Biochemist: The target is tetracycline repressor protein class A: MPTPPRGRDATAAKPDTAPPGREQTRQRVVDAAIDLLTRGGRDAVTTRAVADAAGLQPPAIYRLFGDKEGLLDAVAEHGFTAFLATKHIDPDPQDPIEDLRNGWDVAVEFGLANPALFTLMYAEPARSDSPAFRTGMEILMGRVGRLAAGGWLRLDEELAAQTIHATARGAVLTWLSLPEDRRDPALFTTLRESMVTAVTQQEPAVRDAGPAGAARALRAVLPEETLLSSGERHLLREWLNRLATES

The starting nanobody, numbered sequentially along its chain, is: DVQLVESGGGLVQAGGSLRLSCAASGFTISSTPMYWGRQAPGKGREWVSGIFRGGDVTAYASSVKGRFTISRDNAKNTLYLQMNNLKPEDTALYYCVKENYVGGLLVSSPSDFFYWGQGTQVTVSS

Predicted complex (target, then binder):
Amino acid sequence: MPTPPRGRDATAAKPDTAPPGREQTRQRVVDAAIDLLTRGGRDAVTTRAVADAAGLQPPAIYRLFGDKEGLLDAVAEHGFTAFLATKHIDPDPQDPIEDLRNGWDVAVEFGLANPALFTLMYAEPARSDSPAFRTGMEILMGRVGRLAAGGWLRLDEELAAQTIHATARGAVLTWLSLPEDRRDPALFTTLRESMVTAVTQQEPAVRDAGPAGAARALRAVLPEETLLSSGERHLLREWLNRLATES
Amino acid sequence: DVQLVESGGGLVQAGGSLRLSCAASGFTISSTPMYWGRQAPGKGREWVSGIFRGGDVTAYASSVKGRFTISRDNAKNTLYLQMNNLKPEDTALYYCVKENYVGGLLVSSPSDFFYWGQGTQVTVSS
């Protein structure tokens, strides 16, 4: 009987390369888990079921992922990475509000195409700390930042991002929770347009770049400002009045 | 101006097939989600199928899933509904539907969110 080939160099190289067999095995397990998740939800993803589907014994699952939650974290990260690979980011959209609609629609499309994965990623708060999830939020914050820079937001950037995220997540999860005979696609349009109305203004607050435009925008919020004394507020308003009429 | 012109309806026996077409003008059909809706005699409007902006995500009402296929041809700016294994309960006026954003902050009802074509009649005899 021939001796099995030795695994030769388990020597840790500082490069991030895993042995090819281990990484291929890890990926095979993740793919099997995604298939089980898609067919039967979170409860179908057990270490035994995944090991059987991947042609392994359960101890191998524990060695690769630690526990069931570690496996589910890897599944969520893989699905999020695949989702992010389909994202289109226009760095200079001609219509930034339509770009916002497009981004919102893409998130919904992902959830409708991948319901079990979307539920795992967005209905379980513990998964919101993955690197892939944080990268997706960075893409959203980039879009929100461009809207803010153009004067299109009526909310601060963080609240706007949370509102955009909450409505897309809520639209998909609500749709999935409804019986099929009660699903009305008007849900998506209603929530998206409500979000756009809540988050944006139809005219940018600072339409003209320059001191006069900035002065008009700041003057508009001065009655609500509480950081300044009444005397300071009066003086600032007079300065802003002069700047707003400066040609 | 947005126009949606449906065609391809007609009379067909149960078990038969029809392919509906919707010629769109005034916009690019790949720039927005598109839908098919229907209204059977004496009933309200119901959605049948949708194709989302990316083109590879589709959705179907449970009553037609597995029998109907939505598709689009971006070069022809045309939406399709392939209807197979038709049943008498599929008898309805079928509409091509586009999202319709109202430019203001007020919308009077959810039906104002959608632009509906004129419809094409499908009648399935037993």

Structural biologist: Every structure and outcome here is computed, and none reflects a measured affinity.

Biochemist: What happens with proline in place of Gly54 and methionine in place of Glu99 in the binder?

Structural biologist: The calculation disfavors the pair. In CDR2, the Gly54 backbone hydrogen-bonds to the target's Glu109. In CDR3, Glu99 hydrogen-bonds to the target's Thr189 and forms a salt bridge with Arg192. Proline lacks a backbone NH and methionine lacks charge, so either could be responsible. The design has no reliable pose, leaving its contacts unknown.

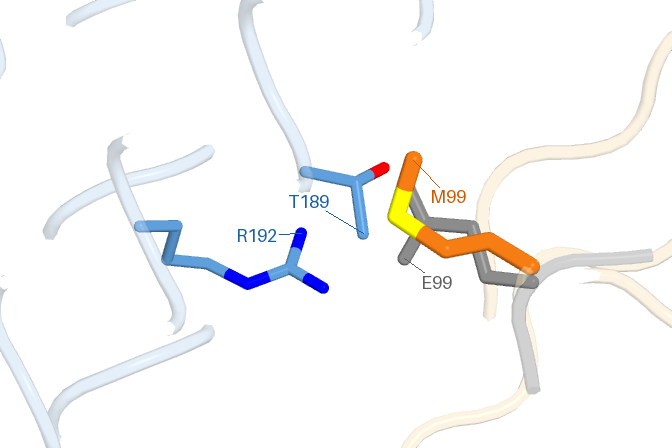
Methionine in place of Glu99, overlaid on the earlier pose near target Thr189 and Arg192, with the old side chain gray, the new orange and target residues blue. The close-ups each come from a single predicted structure, whose polar contacts are dashed; some don't hold up in repeat predictions, and the text doesn't count them.

Biochemist: How about valine in place of Phe52 and tryptophan in place of Glu99?

Structural biologist: This design is disfavored, with no dependable placement. Phe52 in CDR2 rests against the target's Glu109 and Leu112. Valine may be too short to reach them, while tryptophan puts neutral bulk where an acid pairs with Arg192.

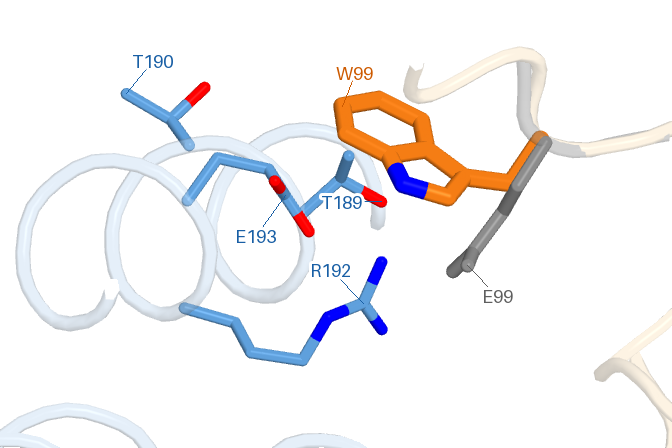
Tryptophan in place of Glu99, overlaid on the earlier pose near target Thr189 and Arg192.

Biochemist: And alanine in place of Leu105 alone?

Structural biologist: The calculation disfavors it. This CDR3 leucine lies against the target's Thr197. Trimming it to a methyl group may remove support that the starting pose needs, though the new pose is too uncertain to tell.

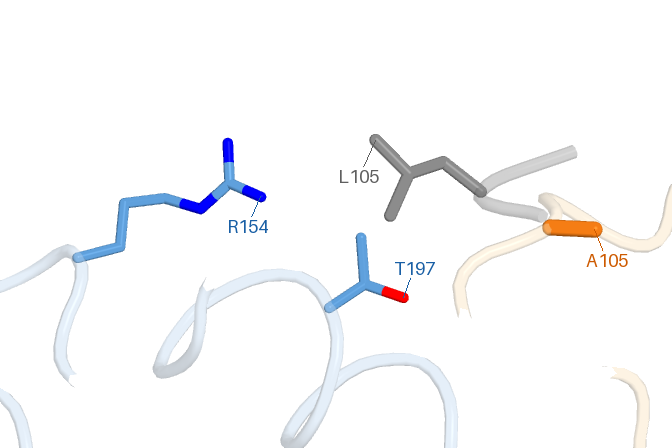
Alanine in place of Leu105, with target Arg154 and Thr197.

Biochemist: What about methionine in place of Phe52 and aspartate in place of Phe114?

Structural biologist: Together they are disfavored, and the binder finds no clear position. Methionine is hydrophobic but lacks the flat face of Phe52. Phe114 in CDR3 covers the target's Ala186, which offers a charged aspartate no partner. Either loss of packing could matter.

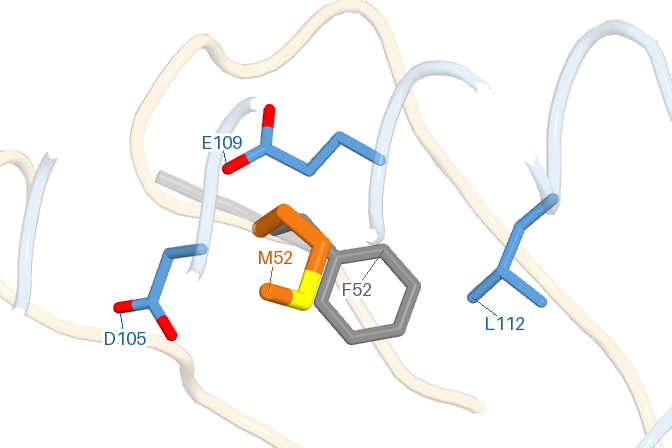
Methionine in place of Phe52, overlaid on the earlier pose near target Glu109 and Leu112.

Biochemist: Suppose we take lysine in place of Val57 and asparagine in place of Phe113?

Structural biologist: That design ranks below the start. Val57 in CDR2 sits against the target's Glu109 and Leu112, and Phe113 in CDR3 against its Thr189 and Thr190. Both changes make nonpolar packing residues polar, which may be the cost. Without a trustworthy pose, I cannot say whether lysine reaches the nearby acid.

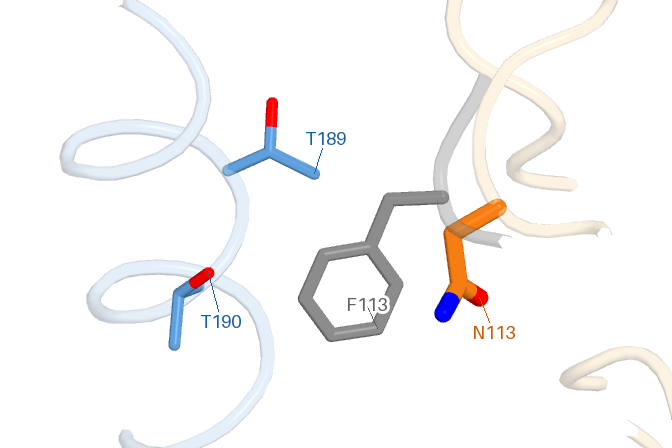
Asparagine in place of Phe113, overlaid on the earlier pose near target Thr189 and Thr190.

Biochemist: How does tyrosine in place of Glu99 fare with asparagine in place of Leu105?

Structural biologist: The calculation disfavors it and settles on no pose. Tyrosine can hydrogen-bond but cannot replace the salt bridge to the target's Arg192, and asparagine offers less nonpolar surface to Thr197. Their effects cannot be separated here.

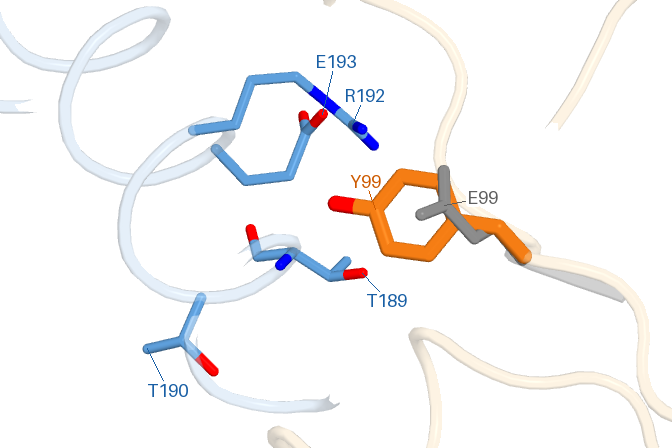
Tyrosine in place of Glu99, overlaid on the earlier pose near target Thr189 and Arg192.

Biochemist: What of tryptophan in place of Tyr35 and histidine in place of Gly103?

Structural biologist: They are disfavored, so the start remains the best design so far. Tyr35 in CDR1 leans on the target's Pro185, while Gly103 in CDR3 has no consistent contact. Added bulk could crowd the interface or alter the loop, but the placement is too doubtful to show either.

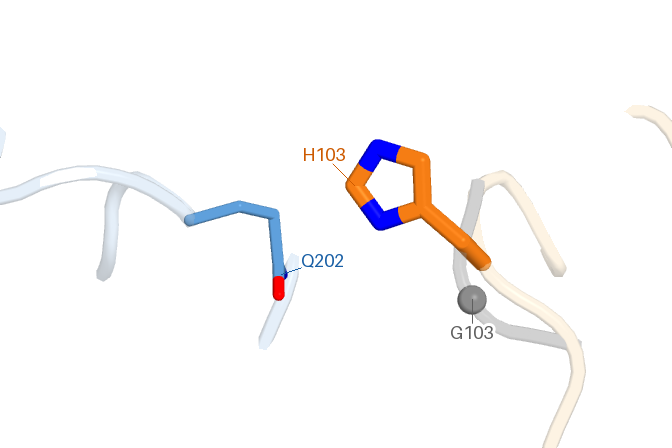
Histidine in place of Gly103, overlaid on the earlier pose near target Gln202.

Biochemist: And lysine in place of both Arg53 and Tyr101?

Structural biologist: The calculation favors this, making it the best design so far. Lys53 in CDR2 keeps arginine's hydrogen bond to the target's Asn102, and adds a salt bridge to Asp105 and a backbone hydrogen bond to Glu109. In CDR3, Tyr101 lies against the target's Arg101 and Glu193, whereas Lys101 lies against Arg101 and forms a salt bridge with Glu98. Both lysines thus find acids, a plausible source of the gain.

The pose also shifts. The binder's Val102 and Gly103 make backbone hydrogen bonds to the target's Glu193, and its Gly104 makes one to Thr197, while framework Trp47 leaves the target's Trp175.

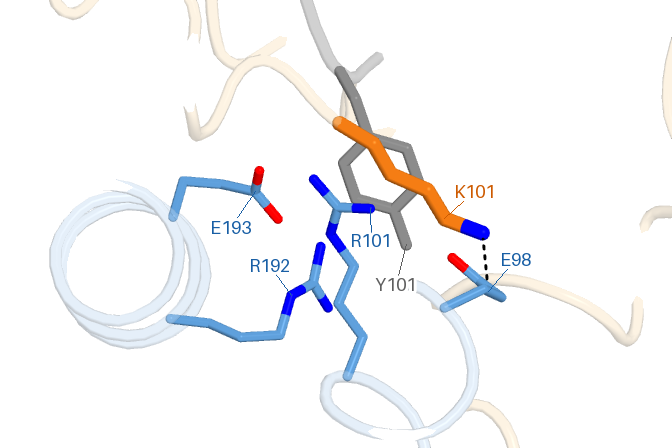
Lysine in place of Tyr101, with target Glu98, Arg101 and Glu193.

Biochemist: Keeping both lysines, what about glutamine in place of Glu99 and arginine in place of Asn100?

Structural biologist: That is strongly disfavored, with no credible pose. Glutamine keeps the shape of Glu99 but not its charge. Asn100 only grazes the target's Thr189 and Glu193, and arginine there would add positive charge near the target's Arg192. Lost attraction or new repulsion could explain it.

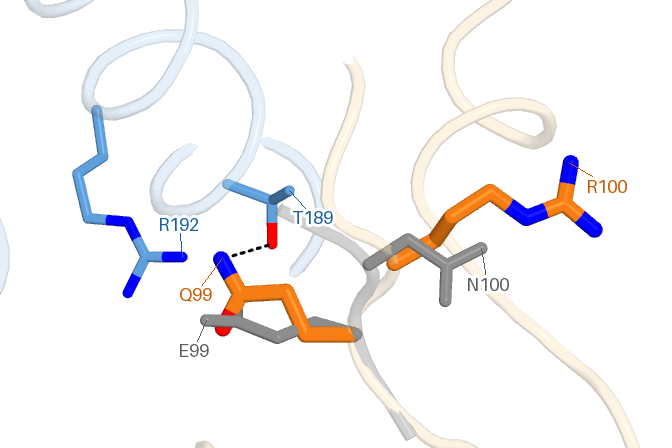
Glutamine in place of Glu99 and arginine in place of Asn100, with target Thr189 and Arg192.

Biochemist: What does asparagine in place of Leu105 do as a single change?

Structural biologist: It is favored by the calculation and carried forward. The leucine now only brushes the target's Gln202, as does asparagine, so local contacts don't explain the gain. The pose shifts again: the binder's Tyr35 hydrogen-bonds to Thr189, its Ala59 meets Pro185 and its Phe113 meets Glu193, while Gly54 loses its bond to Glu109 and Val57 leaves the target's Ala113. Leucine may be dispensable once it no longer rests on Thr197.

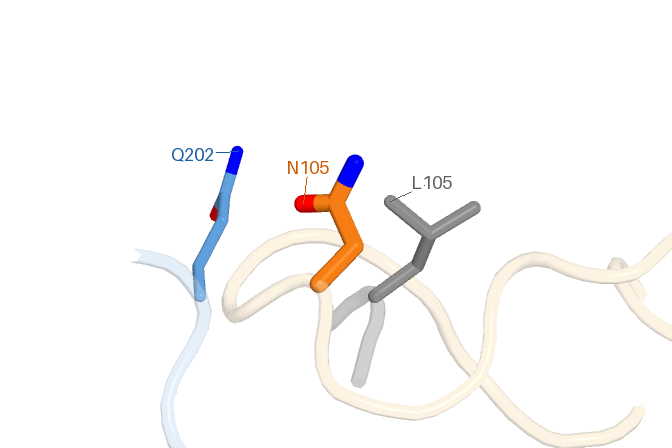
Asparagine in place of Leu105, with target Gln202.

Biochemist: How about tyrosine in place of Thr32 and arginine in place of Pro33?

Structural biologist: The calculation favors these CDR1 changes, giving a new best design so far. Neither residue at position 32 makes a lasting contact. Pro33 just skims the target's Thr189, whereas Arg33 lies against Phe188 and forms a salt bridge with Asp105, although it nears the like-charged Arg192. Elsewhere, the binder's Trp47 gains a hydrogen bond to Asp184, and Phe52 gains packing against Val108 and Glu109. The longer reach at 33 may help, but it is not isolated.

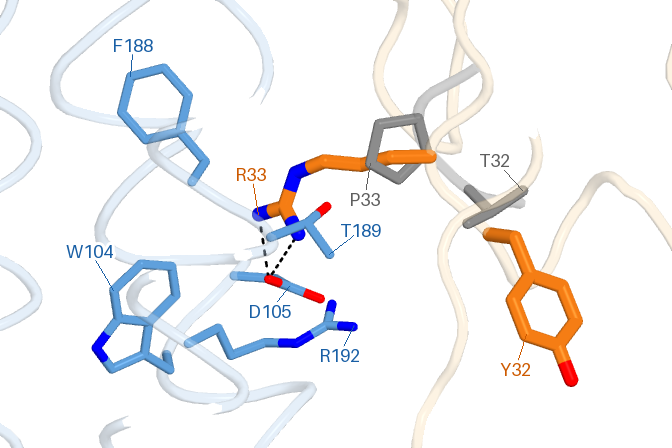
Tyrosine in place of Thr32 and arginine in place of Pro33, with target Asp105, Phe188 and Arg192.

Biochemist: Then phenylalanine in place of Arg33 and threonine in place of Gly104?

Structural biologist: The calculation rates it about level, so neither change is kept. Phe33 packs against the target's Asp105 and Phe188, giving up both the salt bridge and the likely repulsion. Thr104 trades glycine's backbone bond to Thr197 for packing against Gln201 and Gln202. The binder's Lys53 and Gly54 regain backbone bonds to Glu109, while a few other contacts lapse. Gains and losses may cancel.

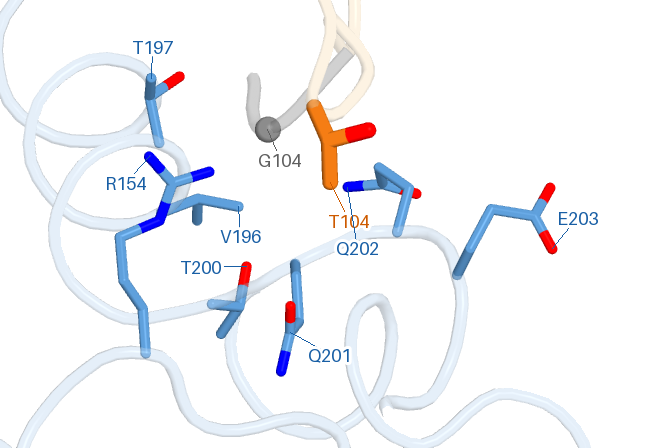
Threonine in place of Gly104, with target Thr197, Gln201 and Gln202.

Biochemist: What about valine in place of Tyr35 and leucine in place of Phe52?

Structural biologist: The pair is heavily disfavored and cannot be placed with confidence. Tyr35 lies against the target's Pro185 and Ala186 and hydrogen-bonds to Thr189, a bond valine's side chain cannot make. Phe52 spans Val108, Glu109, Leu112 and Phe188. Smaller aliphatic groups probably cover these surfaces less well.

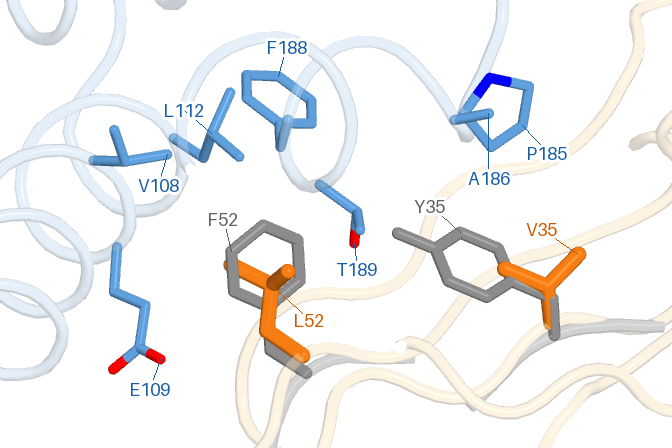
Valine in place of Tyr35 and leucine in place of Phe52, overlaid on the earlier pose near target Leu112, Pro185, Phe188 and Thr189.

Biochemist: And threonine in place of Phe52 with serine in place of Ala59?

Structural biologist: The calculation disfavors this by a wide margin, with no stable placement. Ala59 in CDR2 nestles against the target's Trp175 and Pro185, and threonine is much smaller than Phe52. Both changes bring hydroxyls to largely nonpolar patches, where burying them may be costly.

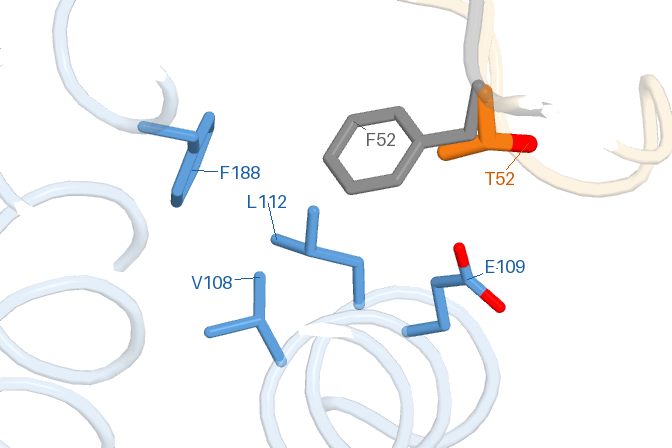
Threonine in place of Phe52, overlaid on the earlier pose near target Val108, Leu112 and Phe188.

Biochemist: How does phenylalanine in place of Arg33 do alongside leucine in place of Phe113?

Structural biologist: This combination is favored and becomes the best design so far. Phe33 again packs against the target's Asp105 and Phe188, with no charge to repel Arg192. Leu113 touches Thr190 and Glu193, just as phenylalanine does. The binder's Gly54 regains its bond to Glu109, while Tyr35 leaves Ala186, Phe52 leaves Val108 and Asn105 leaves Gln202. Since Phe33 comes out level when paired with Thr104, it cannot take sole credit.

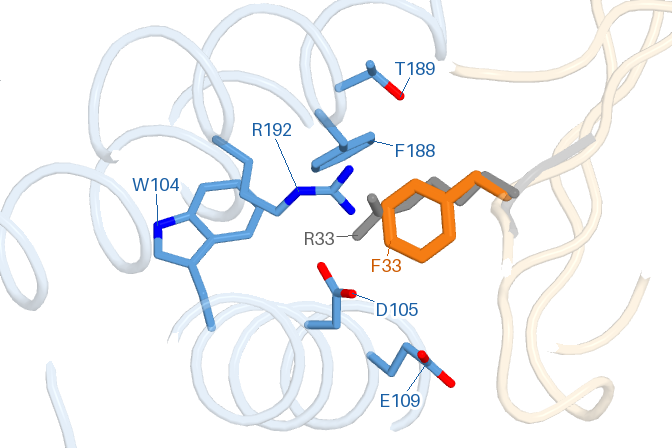
Phenylalanine in place of Arg33, with target Asp105, Phe188 and Arg192.

Biochemist: What happens with isoleucine in place of Gly103?

Structural biologist: The calculation neither favors nor disfavors it, and glycine stays. Ile103 makes no persistent contact, so this position's backbone bond to the target's Glu193 goes, as does that from Gly104 to Thr197. The binder's Val102 may compensate, gaining backbone bonds to the target's Arg101 and Gln202 and packing against Glu193.

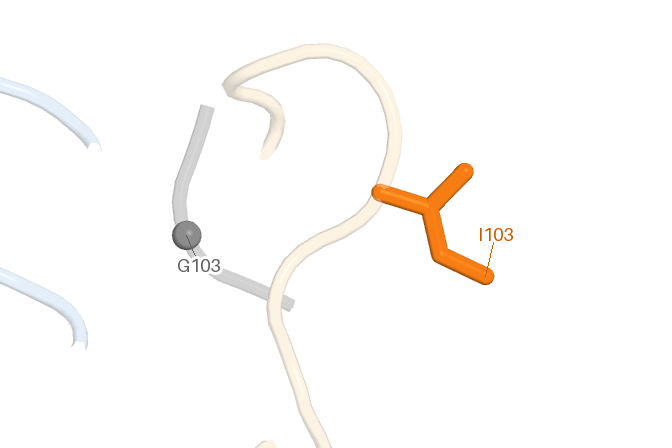
Isoleucine in place of Gly103, with the old binder overlaid on the new pose and no target residue close enough to draw.

Biochemist: And proline in place of Phe33 with arginine in place of Lys53?

Structural biologist: Restoring these two starting residues is strongly disfavored. Pro33 gives up the packing against the target's Asp105 and Phe188 and only grazes Arg192. Arg53 keeps the hydrogen bond to Asn102 and the salt bridge to Asp105, though its packing moves from Asp105 to Asn102. That points to position 33 as the likelier cause, without proving it.

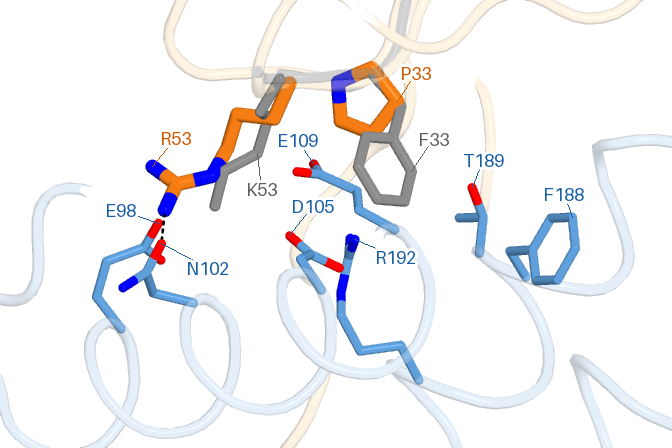
Proline in place of Phe33 and arginine in place of Lys53, with target Asn102, Asp105, Phe188 and Arg192.

Biochemist: Which design is best overall?

Structural biologist: The one carrying Tyr32, Phe33, Lys53, Lys101, Asn105 and Leu113. The calculation favors it far above the start and predicts its interface confidently. Its sequence is: DVQLVESGGGLVQAGGSLRLSCAASGFTISSYFMYWGRQAPGKGREWVSGIFKGGDVTAYASSVKGRFTISRDNAKNTLYLQMNNLKPEDTALYYCVKENKVGGNLVSSPSDLFYWGQGTQVTVSS

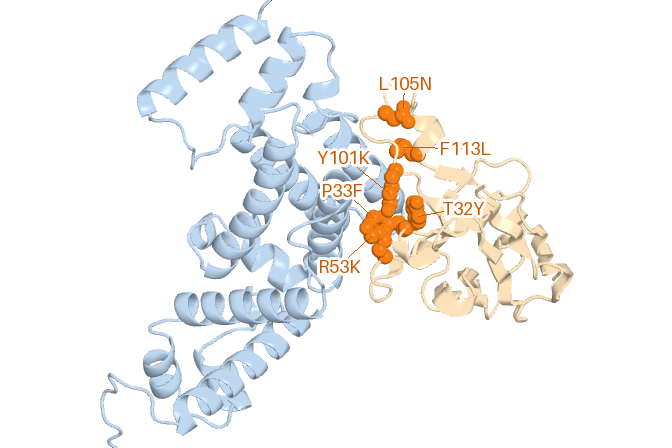
The final complex, with the target pale blue, the binder pale orange and side chains that differ from the start as orange spheres.

Biochemist: So what does this target want from a binder?

Structural biologist: The predictions favor aromatic packing flanked by matched charges. The binder's Phe33 and Phe52 cover the target's Phe188, with Phe52 and Val57 also on Leu112. Tyr35, Trp47 and Phe114 cover the stretch from the target's Asp184 to Thr189. Small Ala59 fits against Trp175, and a nonpolar residue at 113 against Thr190.

For charges, they favor the binder's Lys53 facing Asp105, Lys101 facing Glu98 and Glu99 facing Arg192, with framework Lys65 also reaching Glu180. The backbone of Gly54 bonds to the target's Glu109, and the CDR3 backbone from 102 to 104 bonds to Glu193 and Thr197, though that loop tolerates some variation.

The predictions argue against replacing the binder's Glu99, Phe52 or Tyr35, making its packing residues polar, or returning to proline at 33. Those warnings all come from paired changes, so the blame on any one residue remains an inference.